The target is a cyclic nucleotide-binding domain-containing protein, or possibly one domain of it, from an unclassified Candidatus Tectomicrobia bacterium. Its site spans strands and neighbouring loop and helix surfaces, with exposed hydrophobic side chains among charged ones.

Target sequence: MDKLECVARIPLFEGFPQRLLKKIGALCVERNYQANEVICREGTTGLGLFFIVEGWVEVFGTSRAGREKSLALLGPGEMFGEMMILDNHPRSASVRSMQPATCYLMPQWDFKRLLKDYPEIAVKMLPTLVKRIRELDKAMVG

Starting antibody Fv: VH: EVQLLESGGGLVQPGGSLRLSCAASGFTLSYYAMSWVRQAPGKGLEWVSAILNSGAFTYYADSVKGRFTISRDNSKNTLYLQMNSLRAEDTAVYYCAKSKHSRFVLAFWGQGTLVTVSS VL: DIQMTQSPSSLSASVGDRVTITCRASQSKNSIINWYQQKPGKAPKLLIYAGKYLASGVPSRFSGSGSGTDFTLTISSLQPEDFATYYCQQQGSSSSTFGQGTKVEIK

Predicted structure:
Amino acid sequence: MDKLECVARIPLFEGFPQRLLKKIGALCVERNYQANEVICREGTTGLGLFFIVEGWVEVFGTSRAGREKSLALLGPGEMFGEMMILDNHPRSASVRSMQPATCYLMPQWDFKRLLKDYPEIAVKMLPTLVKRIRELDKAMVG
Amino acid sequence: EVQLLESGGGLVQPGGSLRLSCAASGFTLSYYAMSWVRQAPGKGLEWVSAILNSGAFTYYADSVKGRFTISRDNSKNTLYLQMNSLRAEDTAVYYCAKSKHSRFVLAFWGQGTLVTVSS
Amino acid sequence: DIQMTQSPSSLSASVGDRVTITCRASQSKNSIINWYQQKPGKAPKLLIYAGKYLASGVPSRFSGSGSGTDFTLTISSLQPEDFATYYCQQQGSSSSTFGQGTKVEIK
């Protein structure tokens, strides 16, 4: 799966024309991890969005008792840190590889710079963000 | 409480079609990957199809690819399996299942609906 | 497609026995293994996911282990409610495959 195909699967870019997907895809860098390697640490900021190309990763957190708790297992075609392309908030969970893994990383600072050069990207993201806010409102209300 | 209720099974002739439904309650169906799994009488489990929470990614076992279509209707909180060009070997109880933890970790299952394909 | 071979296909055991069921994947690449229990006339129930994590409400007598192509489900002390058929499941990126099942019967 190449960078363009990965970017096209990101929900924030739903409905984007190929020319914008290509510009966004050009930002992605390949990252390779050994088995049991920590990719992201709880409480840190930065990096960006990771798209998994090969291997499986585990999302885990620390319970109140101080033990690790498995929250999710993500495999090829899935992503984590999607909001980290815009957000500077500390991560709520850690991510580690379960086996050798390959990801594409879309760096936060590169993406923010791209938005300065192509503000239409930010405008096109707005419908998806509004949809997510409405979905979160429904879940909270019940 | 999470509930999954399959319907739409029955007797159909080879070459015919059926649409199975799986009504979900107690959760929002579009937030989770969902699967169809079948079990022929007296046989083991066979994964048939899945749809990821995004809805853009659908997957099929080779045995049903091109004949079956998984879909969902978020307004009805319902998963579907459209089965075309049915064959005798498609005879089975069809379960829908909700994922948890990962796309194919099938944590909650319905009770199934029987599909019988025979002349 | 990855093939999953369970061993044995059936076994007889007494209450209190240690029971071991094995599952072999034809390939190790991108393999995650889950385990299910099924009683006659009922839907399957998730026991173990990702080879080692207990599903909610599953007793601690169940455990999973293994790596590469060889995976094991262990019941440390068999109980009357554990007589059932057990399935392993390989979880790939775009597909999933179940083993053929292992029936655990009263001796």
């Amino acid at each position: 799966m190449d960078k363009l195909e990965c970017v096209a699967r990101i929900p924030l870019f739903e409905g984007f024309p190929q020319r914008l997907l290509k510009k966004i895809g050009a930002l992605c860098v390949e990252r390779n991890y050994q088995a049991n390697e920590v990719i992201c640490r709880e409480g840190t900021t930065g990096l960006g969005l990771f798209f998994i190309v090969e291997g499986w990763v585990e999302v885990f957190g620390t319970s109140r008792a101080g033990r690790e708790k498995s929250l999710a297992l993500l495999g090829p075609g899935e992503m984590f840190g999607e909001m980290m392309i815009l957000d500077n908030h500390p991560r709520s969970a850690s991510v580690r590889s379960m086996q050798p893994a390959t990801c594409y990383l879309m760096p936060q600072w590169d993406f923010k710079r791209l938005l300065k050069d192509y503000p239409e990207i930010a405008v096109k993201m707005l419908p998806t963000l509004v949809k997510r806010i409405r979905e979160l409102d429904k879940a909270m209300v019940g | 409480e999470v509930q999954l209720l399959e319907s739409g099974g029955g007797l159909v002739q080879p070459g015919g079609s059926l649409r199975l439904s799986c009504a979900a309650s107690g959760f929002t169906l579009s937030y989770y990957a969902m699967s169809w799994v079948r079990q022929a009488p007296g046989k083991g489990l066979e994964w048939v199809s899945a749809i990821l929470n995004s809805g853009a990614f659908t997957y099929y076992a080779d045995s049903v690819k091109g004949r079956f279509t998984i879909s969902r209707d978020n307004s009805k909180n319902t998963l579907y399996l459209q089965m075309n060009s049915l064959r005798a070997e498609d005879t089975a109880v069809y379960y829908c299942a909700k994922s948890k933890h990962s796309r194919f970790v099938l944590a909650f299952w319905g009770q199934g609906t029987l599909v019988t394909v025979s002349s | 497609d990855i093939q999953m071979t369970q061993s044995p296909s059936s076994l007889s055991a007494s209450v209190g026995d240690r029971v071991t069921i094995t599952c072999r994947a034809s390939q190790s690449k991108n393999s995650i293994i889950n385990w299910y229990q099924q009683k006659p006339g009922k839907a399957p129930k998730l026991l173990i996911y990702a080879g080692k994590y207990l599903a909610s409400g599953v007793p601690s007598r169940f455990s999973g282990s293994g790596s590469g192509t060889d995976f094991t489900l262990t019941i440390s002390s068999l109980q009357p409610e554990d007589f059932a058929t057990y399935y392993c499941q390989q979880q790939g990126s775009s597909s999933s495959t179940f083993g053929q099942g292992t029936k655990v019967e009263i001796k």

All structures and binding changes here came from a model's predictions, and none was measured. Numbering is sequential along each chain. Antibody residues carry a VH or VL label, and unlabelled residues are the target's.

At the start, CDR-H3 met Leu73 through VH His101 and VH Ser102, while VH Arg103 paired with Glu78. VH Phe57 rested against Arg9. VL Ile32 and VL Gln91 lay against Trp56, VL Tyr53 hydrogen-bonded to Glu58, and VL Ser93 touched Pro76. Each design was made from the best one so far, the incumbent, and compared with it.

## Design 1: VL S31N

VL S31N left predicted binding about the same. The serine in CDR-L1 had no consistent target contact, whereas the asparagine hydrogen-bonded to Gln99 through its backbone. That extra bond brought no clear benefit, and the starting design remained the incumbent.

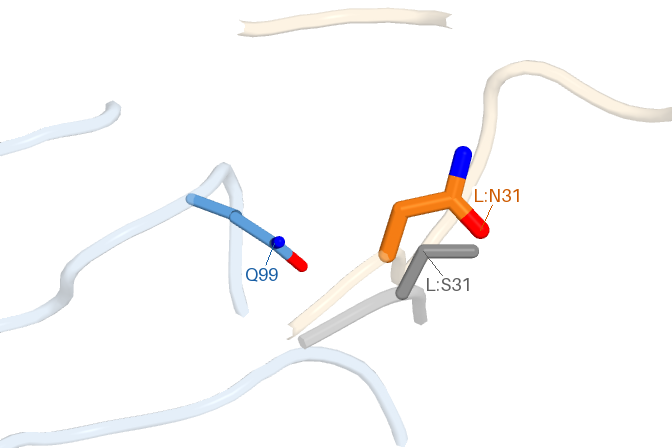
VL S31N beside Gln99, with the old side chain in gray, the new one in orange and the target in blue. Dashes in these pictures mark polar contacts in a single prediction; some don't hold up in repeat predictions, and the text doesn't count them.

## Design 2: VL I32L

With VL I32L, the antibody was predicted to bind about as tightly as before. The CDR-L1 isoleucine sat against Trp56 and Met98. Leucine kept both and reached Leu73, while VL Lys29 picked up Glu54. This hydrophobic patch seemed to accept either isomer, and isoleucine stayed.

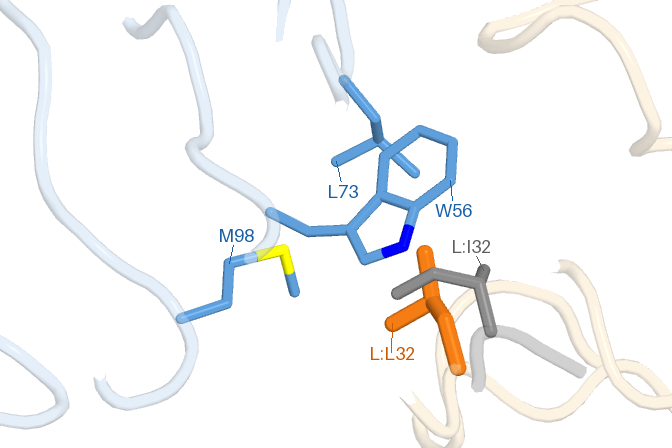
VL I32L with Trp56, Leu73 and Met98.

## Design 3: VH R103D

VH R103D was predicted to bind more weakly. The CDR-H3 arginine had formed a salt bridge with Glu78 and a hydrogen bond to the Pro76 backbone. With aspartate, the antibody could not be placed reliably. A short acidic side chain would probably lose both interactions and repel Glu78. The arginine was retained.

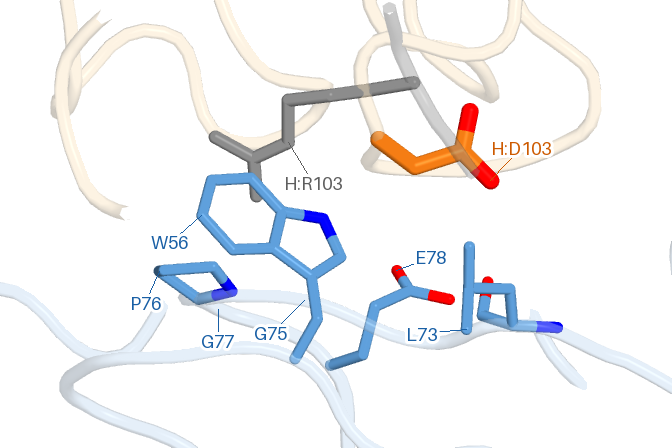
VH R103D with Trp56, Leu73, Pro76 and Glu78.

## Design 4: VL I32Q

The VL I32Q variant was predicted to bind much more weakly and was dropped. Where isoleucine had covered Trp56 and Met98, glutamine gave no dependable model of the complex. Since leucine had been tolerated, the likely problem was putting a polar amide against a nonpolar patch.

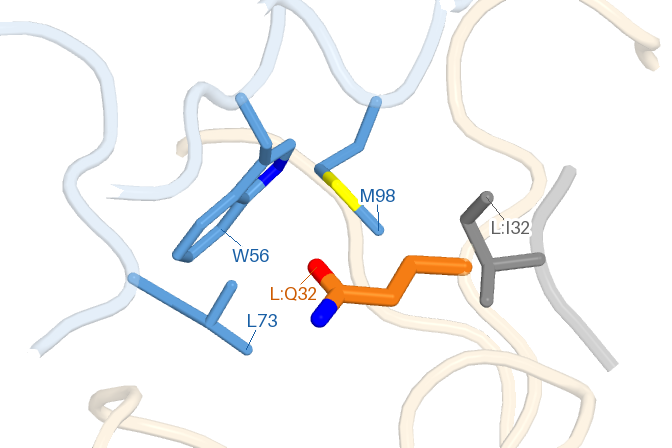
VL I32Q with Trp56, Leu73 and Met98.

## Design 5: VL S94Y

VL S94Y was predicted to bind more tightly and became the incumbent. The CDR-L3 serine had made no lasting contact, but tyrosine reached Arg9 and Pro76, both good packing partners for an aromatic ring.

The antibody also shifted. VH Tyr31 met Arg134, VH Ala56 met Glu14 and VH Phe57 met Ile10, while VH Ser102 lost its hydrogen bond to the Leu73 backbone. The gain may have reflected this repositioning as well as the ring's own contacts.

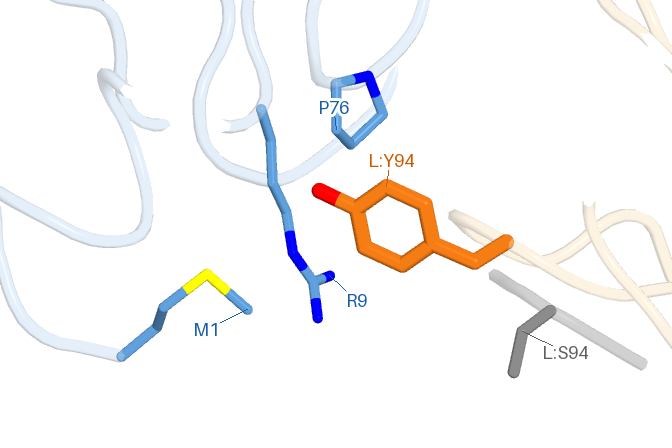
VL S94Y with Met1, Arg9 and Pro76.

## Design 6: VH F57S/R103S and VL N30T/A50G

Combining VH F57S/R103S with VL N30T/A50G gave a design predicted to bind much more weakly. In the incumbent, VH Phe57 lay across Arg9, Ile10, Pro11 and Glu14, and VH Arg103 engaged Trp56, Pro76 and Glu78. VL Ala50 touched Leu73, while VL Asn30 only grazed the target.

The new complex was too uncertain to read. Losing the arginine was a plausible cause, given Design 3, but the substitutions could not be separated. None was kept.

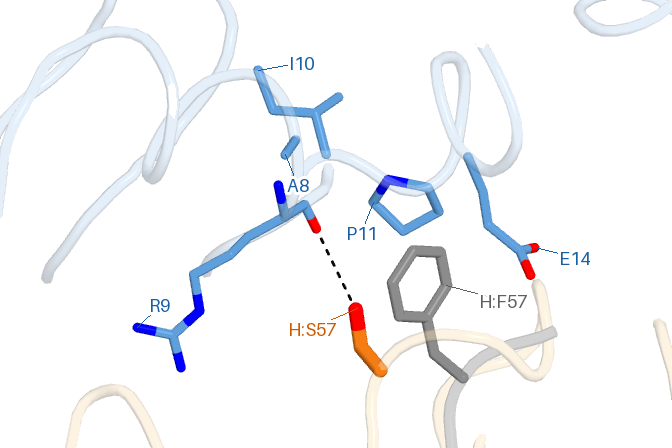
VH F57S with Arg9, Ile10, Pro11 and Glu14.

## Design 7: VH Y31I

After VH Y31I, the antibody was predicted to bind more tightly, so this substitution joined VL S94Y. The CDR-H1 tyrosine had leaned on Arg134, and isoleucine contacted both Lys131 and Arg134. A compact aliphatic group may have fitted better against the hydrocarbon stems of these helical residues.

Elsewhere, VH His101 gained a hydrogen bond to Ser70 and packing against Ala72 and Leu73. VH Ala56 lost Glu14, and VL Ile32 lost Met98.

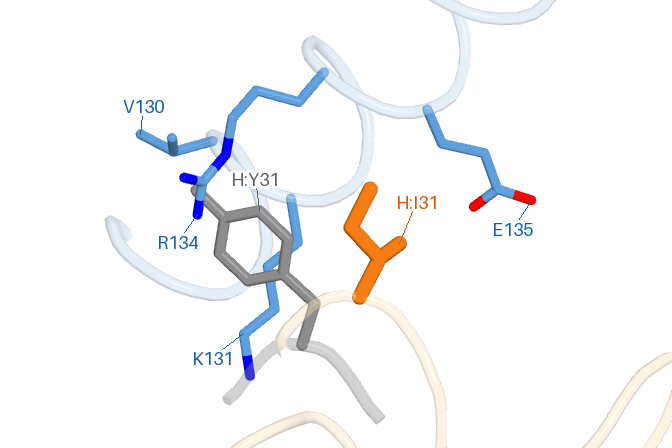
VH Y31I with Val130, Lys131, Arg134 and Glu135.

## Design 8: VH G26M/S54D and VL N30S/Y94F

VH G26M/S54D with VL N30S/Y94F was predicted to bind more weakly, and the incumbent stood. Neither VH position held a stable contact before or after. VL Asn30, however, had by then formed hydrogen bonds with Glu54, Gly55 and Gln99, and serine merely brushed that region.

Phenylalanine at VL 94 still met Arg9 and Pro76, but lacked tyrosine's hydroxyl and its hydrogen bond to Arg9. VH Ile31 also lost Arg134. The missing hydrogen bonds offered a reasonable explanation, although no single substitution could be blamed.

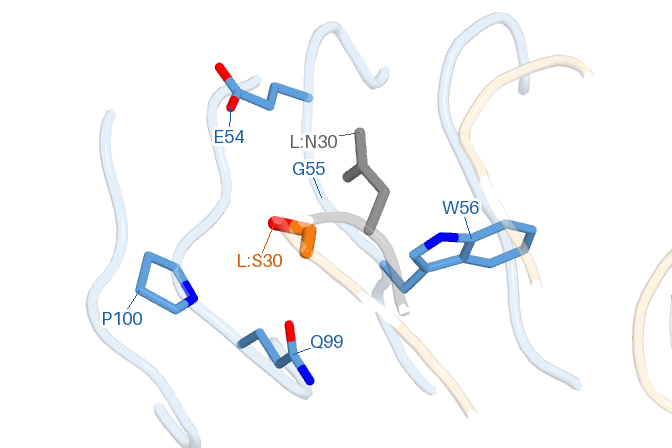
VL N30S with Glu54, Gly55, Trp56, Gln99 and Pro100.

## Design 9: VH S54D/H101L and VL N30S/I32M

The design carrying VH S54D/H101L and VL N30S/I32M was predicted to bind far more weakly and was discarded. VH His101 had run along the strand from Ser70 to Leu73, hydrogen-bonding at both ends. VL Ile32 had touched Trp56, VL Asn30 had supplied hydrogen bonds, and VH Ser54 had no regular partner.

No trustworthy arrangement emerged afterwards. Leucine cannot reproduce histidine's side-chain bond to Ser70, which may have mattered, but two of the other substitutions were shared with Design 8 and could also have contributed.

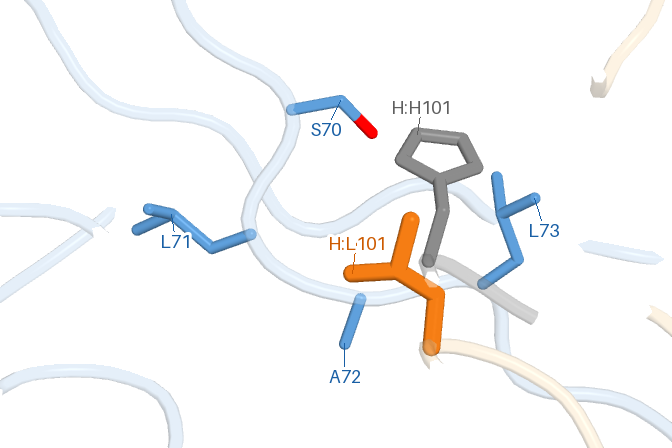
VH H101L with Ser70, Leu71, Ala72 and Leu73.

## Design 10: VH L52Q/N53I/S54A/F57S

With VH L52Q/N53I/S54A/F57S in CDR-H2, the antibody was predicted to bind more tightly, and all four substitutions were carried forward. VH Gln52 hydrogen-bonded to Glu78, where leucine had made no persistent contact. VH Ile53 settled against Lys131, which asparagine had only skimmed. VH Ala54 came lightly against Pro11 and the helix around Pro127, and VL Ile32 regained Met98.

VH Ser57 gave up the ring's packing on Arg9, Pro11 and Glu14, keeping just a faint touch on Pro11. The new polar and hydrophobic contacts may have outweighed that loss, though the credit belonged to the set.

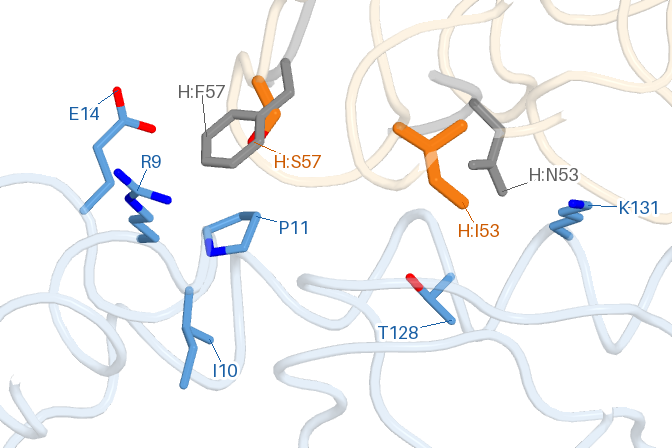
VH N53I/F57S with Arg9, Ile10, Pro11, Glu14, Thr128 and Lys131.

## Design 11: VL Y94M

VL Y94M was predicted to bind more weakly. Tyrosine had rested on Pro76, whereas methionine only glanced off Arg9, and VL Ile32 lost Met98. Hydrophobicity alone seemed insufficient here, perhaps because a flat ring covers proline better than a flexible chain does. Tyrosine stayed.

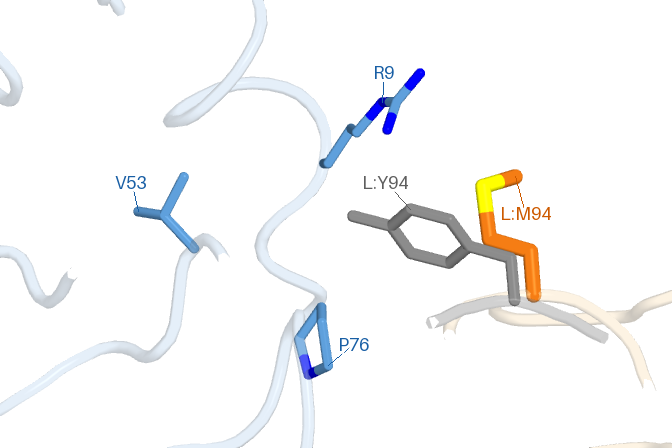
VL Y94M with Arg9, Val53 and Pro76.

## Design 12: VH I53L/F104M and VL S93D/Y94T

Together, VH I53L/F104M and VL S93D/Y94T produced an antibody predicted to bind much more weakly, leaving the incumbent in place. VH Met104 lost the phenylalanine's contact with Trp56, and VL Thr94 lost the tyrosine's with Pro76. VH Leu53 exchanged Lys131 for Pro127 and Thr128, VH Ala54 gained packing on Pro127, and VL Asp93 still touched Pro76. Removing two aromatic contacts was the likeliest cost, although this design isolated neither.

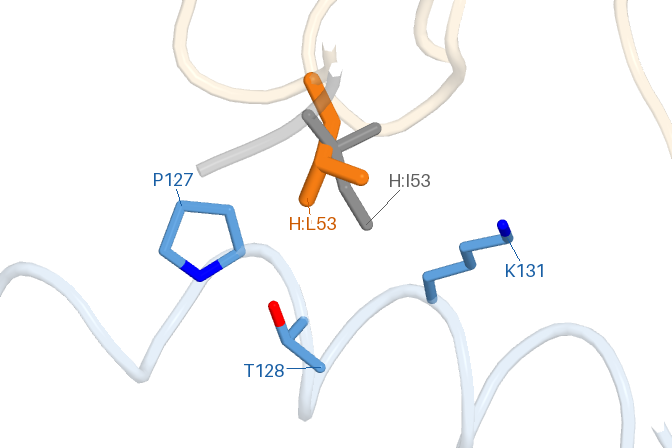
VH I53L with Pro127, Thr128 and Lys131.

## Design 13: VH T28E

Predicted binding was essentially unchanged by VH T28E. Both threonine and glutamate at this CDR-H1 position only skimmed Arg134, so the opposite charges formed no salt bridge. VH Tyr32 gained a hydrogen bond to Glu135 without evident benefit, and the substitution was not kept.

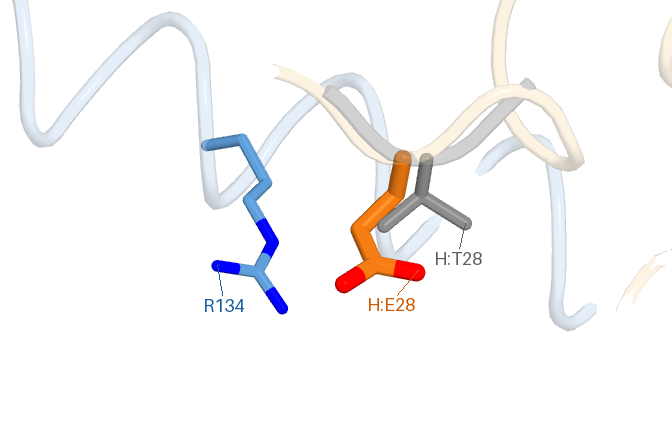
VH T28E beside Arg134.

## Design 14: VH A54S

The reversion VH A54S was predicted to bind about as tightly as the incumbent. Alanine had made marginal contacts with Pro11, Lys124, Pro127 and Thr128, and serine kept only the one with Pro11. This suggested that alanine had contributed little to Design 10, though it stayed in place.

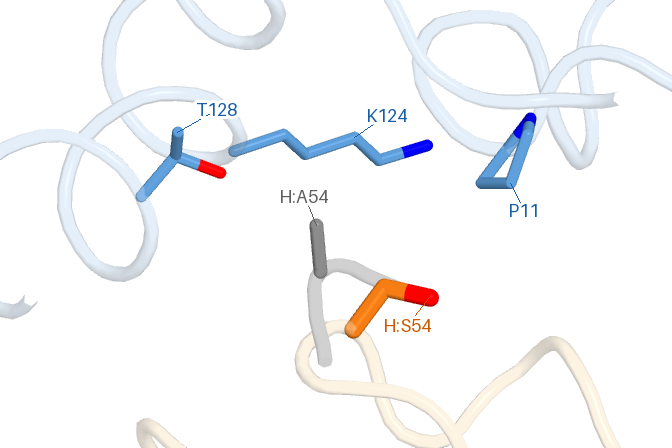
VH A54S with Pro11, Lys124 and Thr128.

## The resulting antibody and what the target favored

Design 10 was the best overall, carrying VH Y31I/L52Q/N53I/S54A/F57S and VL S94Y. It was predicted to bind much more tightly than the starting antibody, with a confidently modelled interface.

Final sequence: VH: EVQLLESGGGLVQPGGSLRLSCAASGFTLSIYAMSWVRQAPGKGLEWVSAIQIAGASTYYADSVKGRFTISRDNSKNTLYLQMNSLRAEDTAVYYCAKSKHSRFVLAFWGQGTLVTVSS VL: DIQMTQSPSSLSASVGDRVTITCRASQSKNSIINWYQQKPGKAPKLLIYAGKYLASGVPSRFSGSGSGTDFTLTISSLQPEDFATYYCQQQGSYSSTFGQGTKVEIK

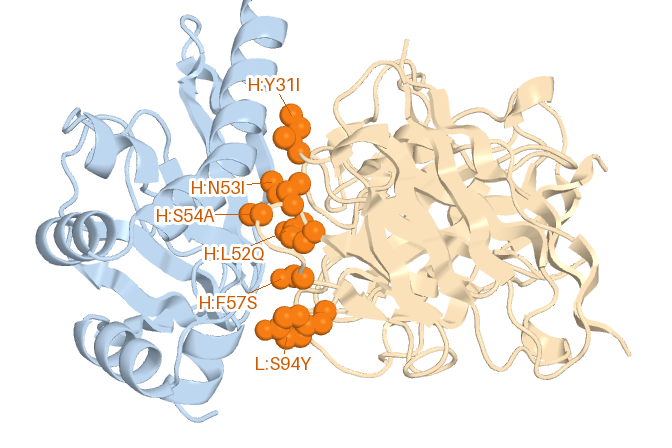
The whole final complex, with the target in pale blue, the antibody in pale orange and side chains that differ from the start as orange spheres.

The predictions favored a core built around Trp56 and Leu73. It used VH His101 along the Ser70 to Leu73 strand, a positively charged VH Arg103 against Glu78, and VH Phe104 plus isoleucine or leucine at VL 32 against Trp56.

Around that core, they favored tyrosine at VL 94 over Pro76 and an aliphatic side chain at VH 31 against the Lys131 helix. A polar VH Gln52 near Glu78 and a hydrophobic VH Ile53 near Lys131 were favored as part of a set that no longer needed a ring at VH 57. VL Asn30 and VL Tyr53 supplied hydrogen bonds to Gln99 and Glu58, respectively.

The predictions argued against aspartate at VH 103, glutamine at VL 32 and methionine at VL 94, and, less directly, against replacing VH His101, VH Phe104 or VL Asn30. Single substitutions at the fringe, at VH 28, VH 54 and VL 31, made little predicted difference.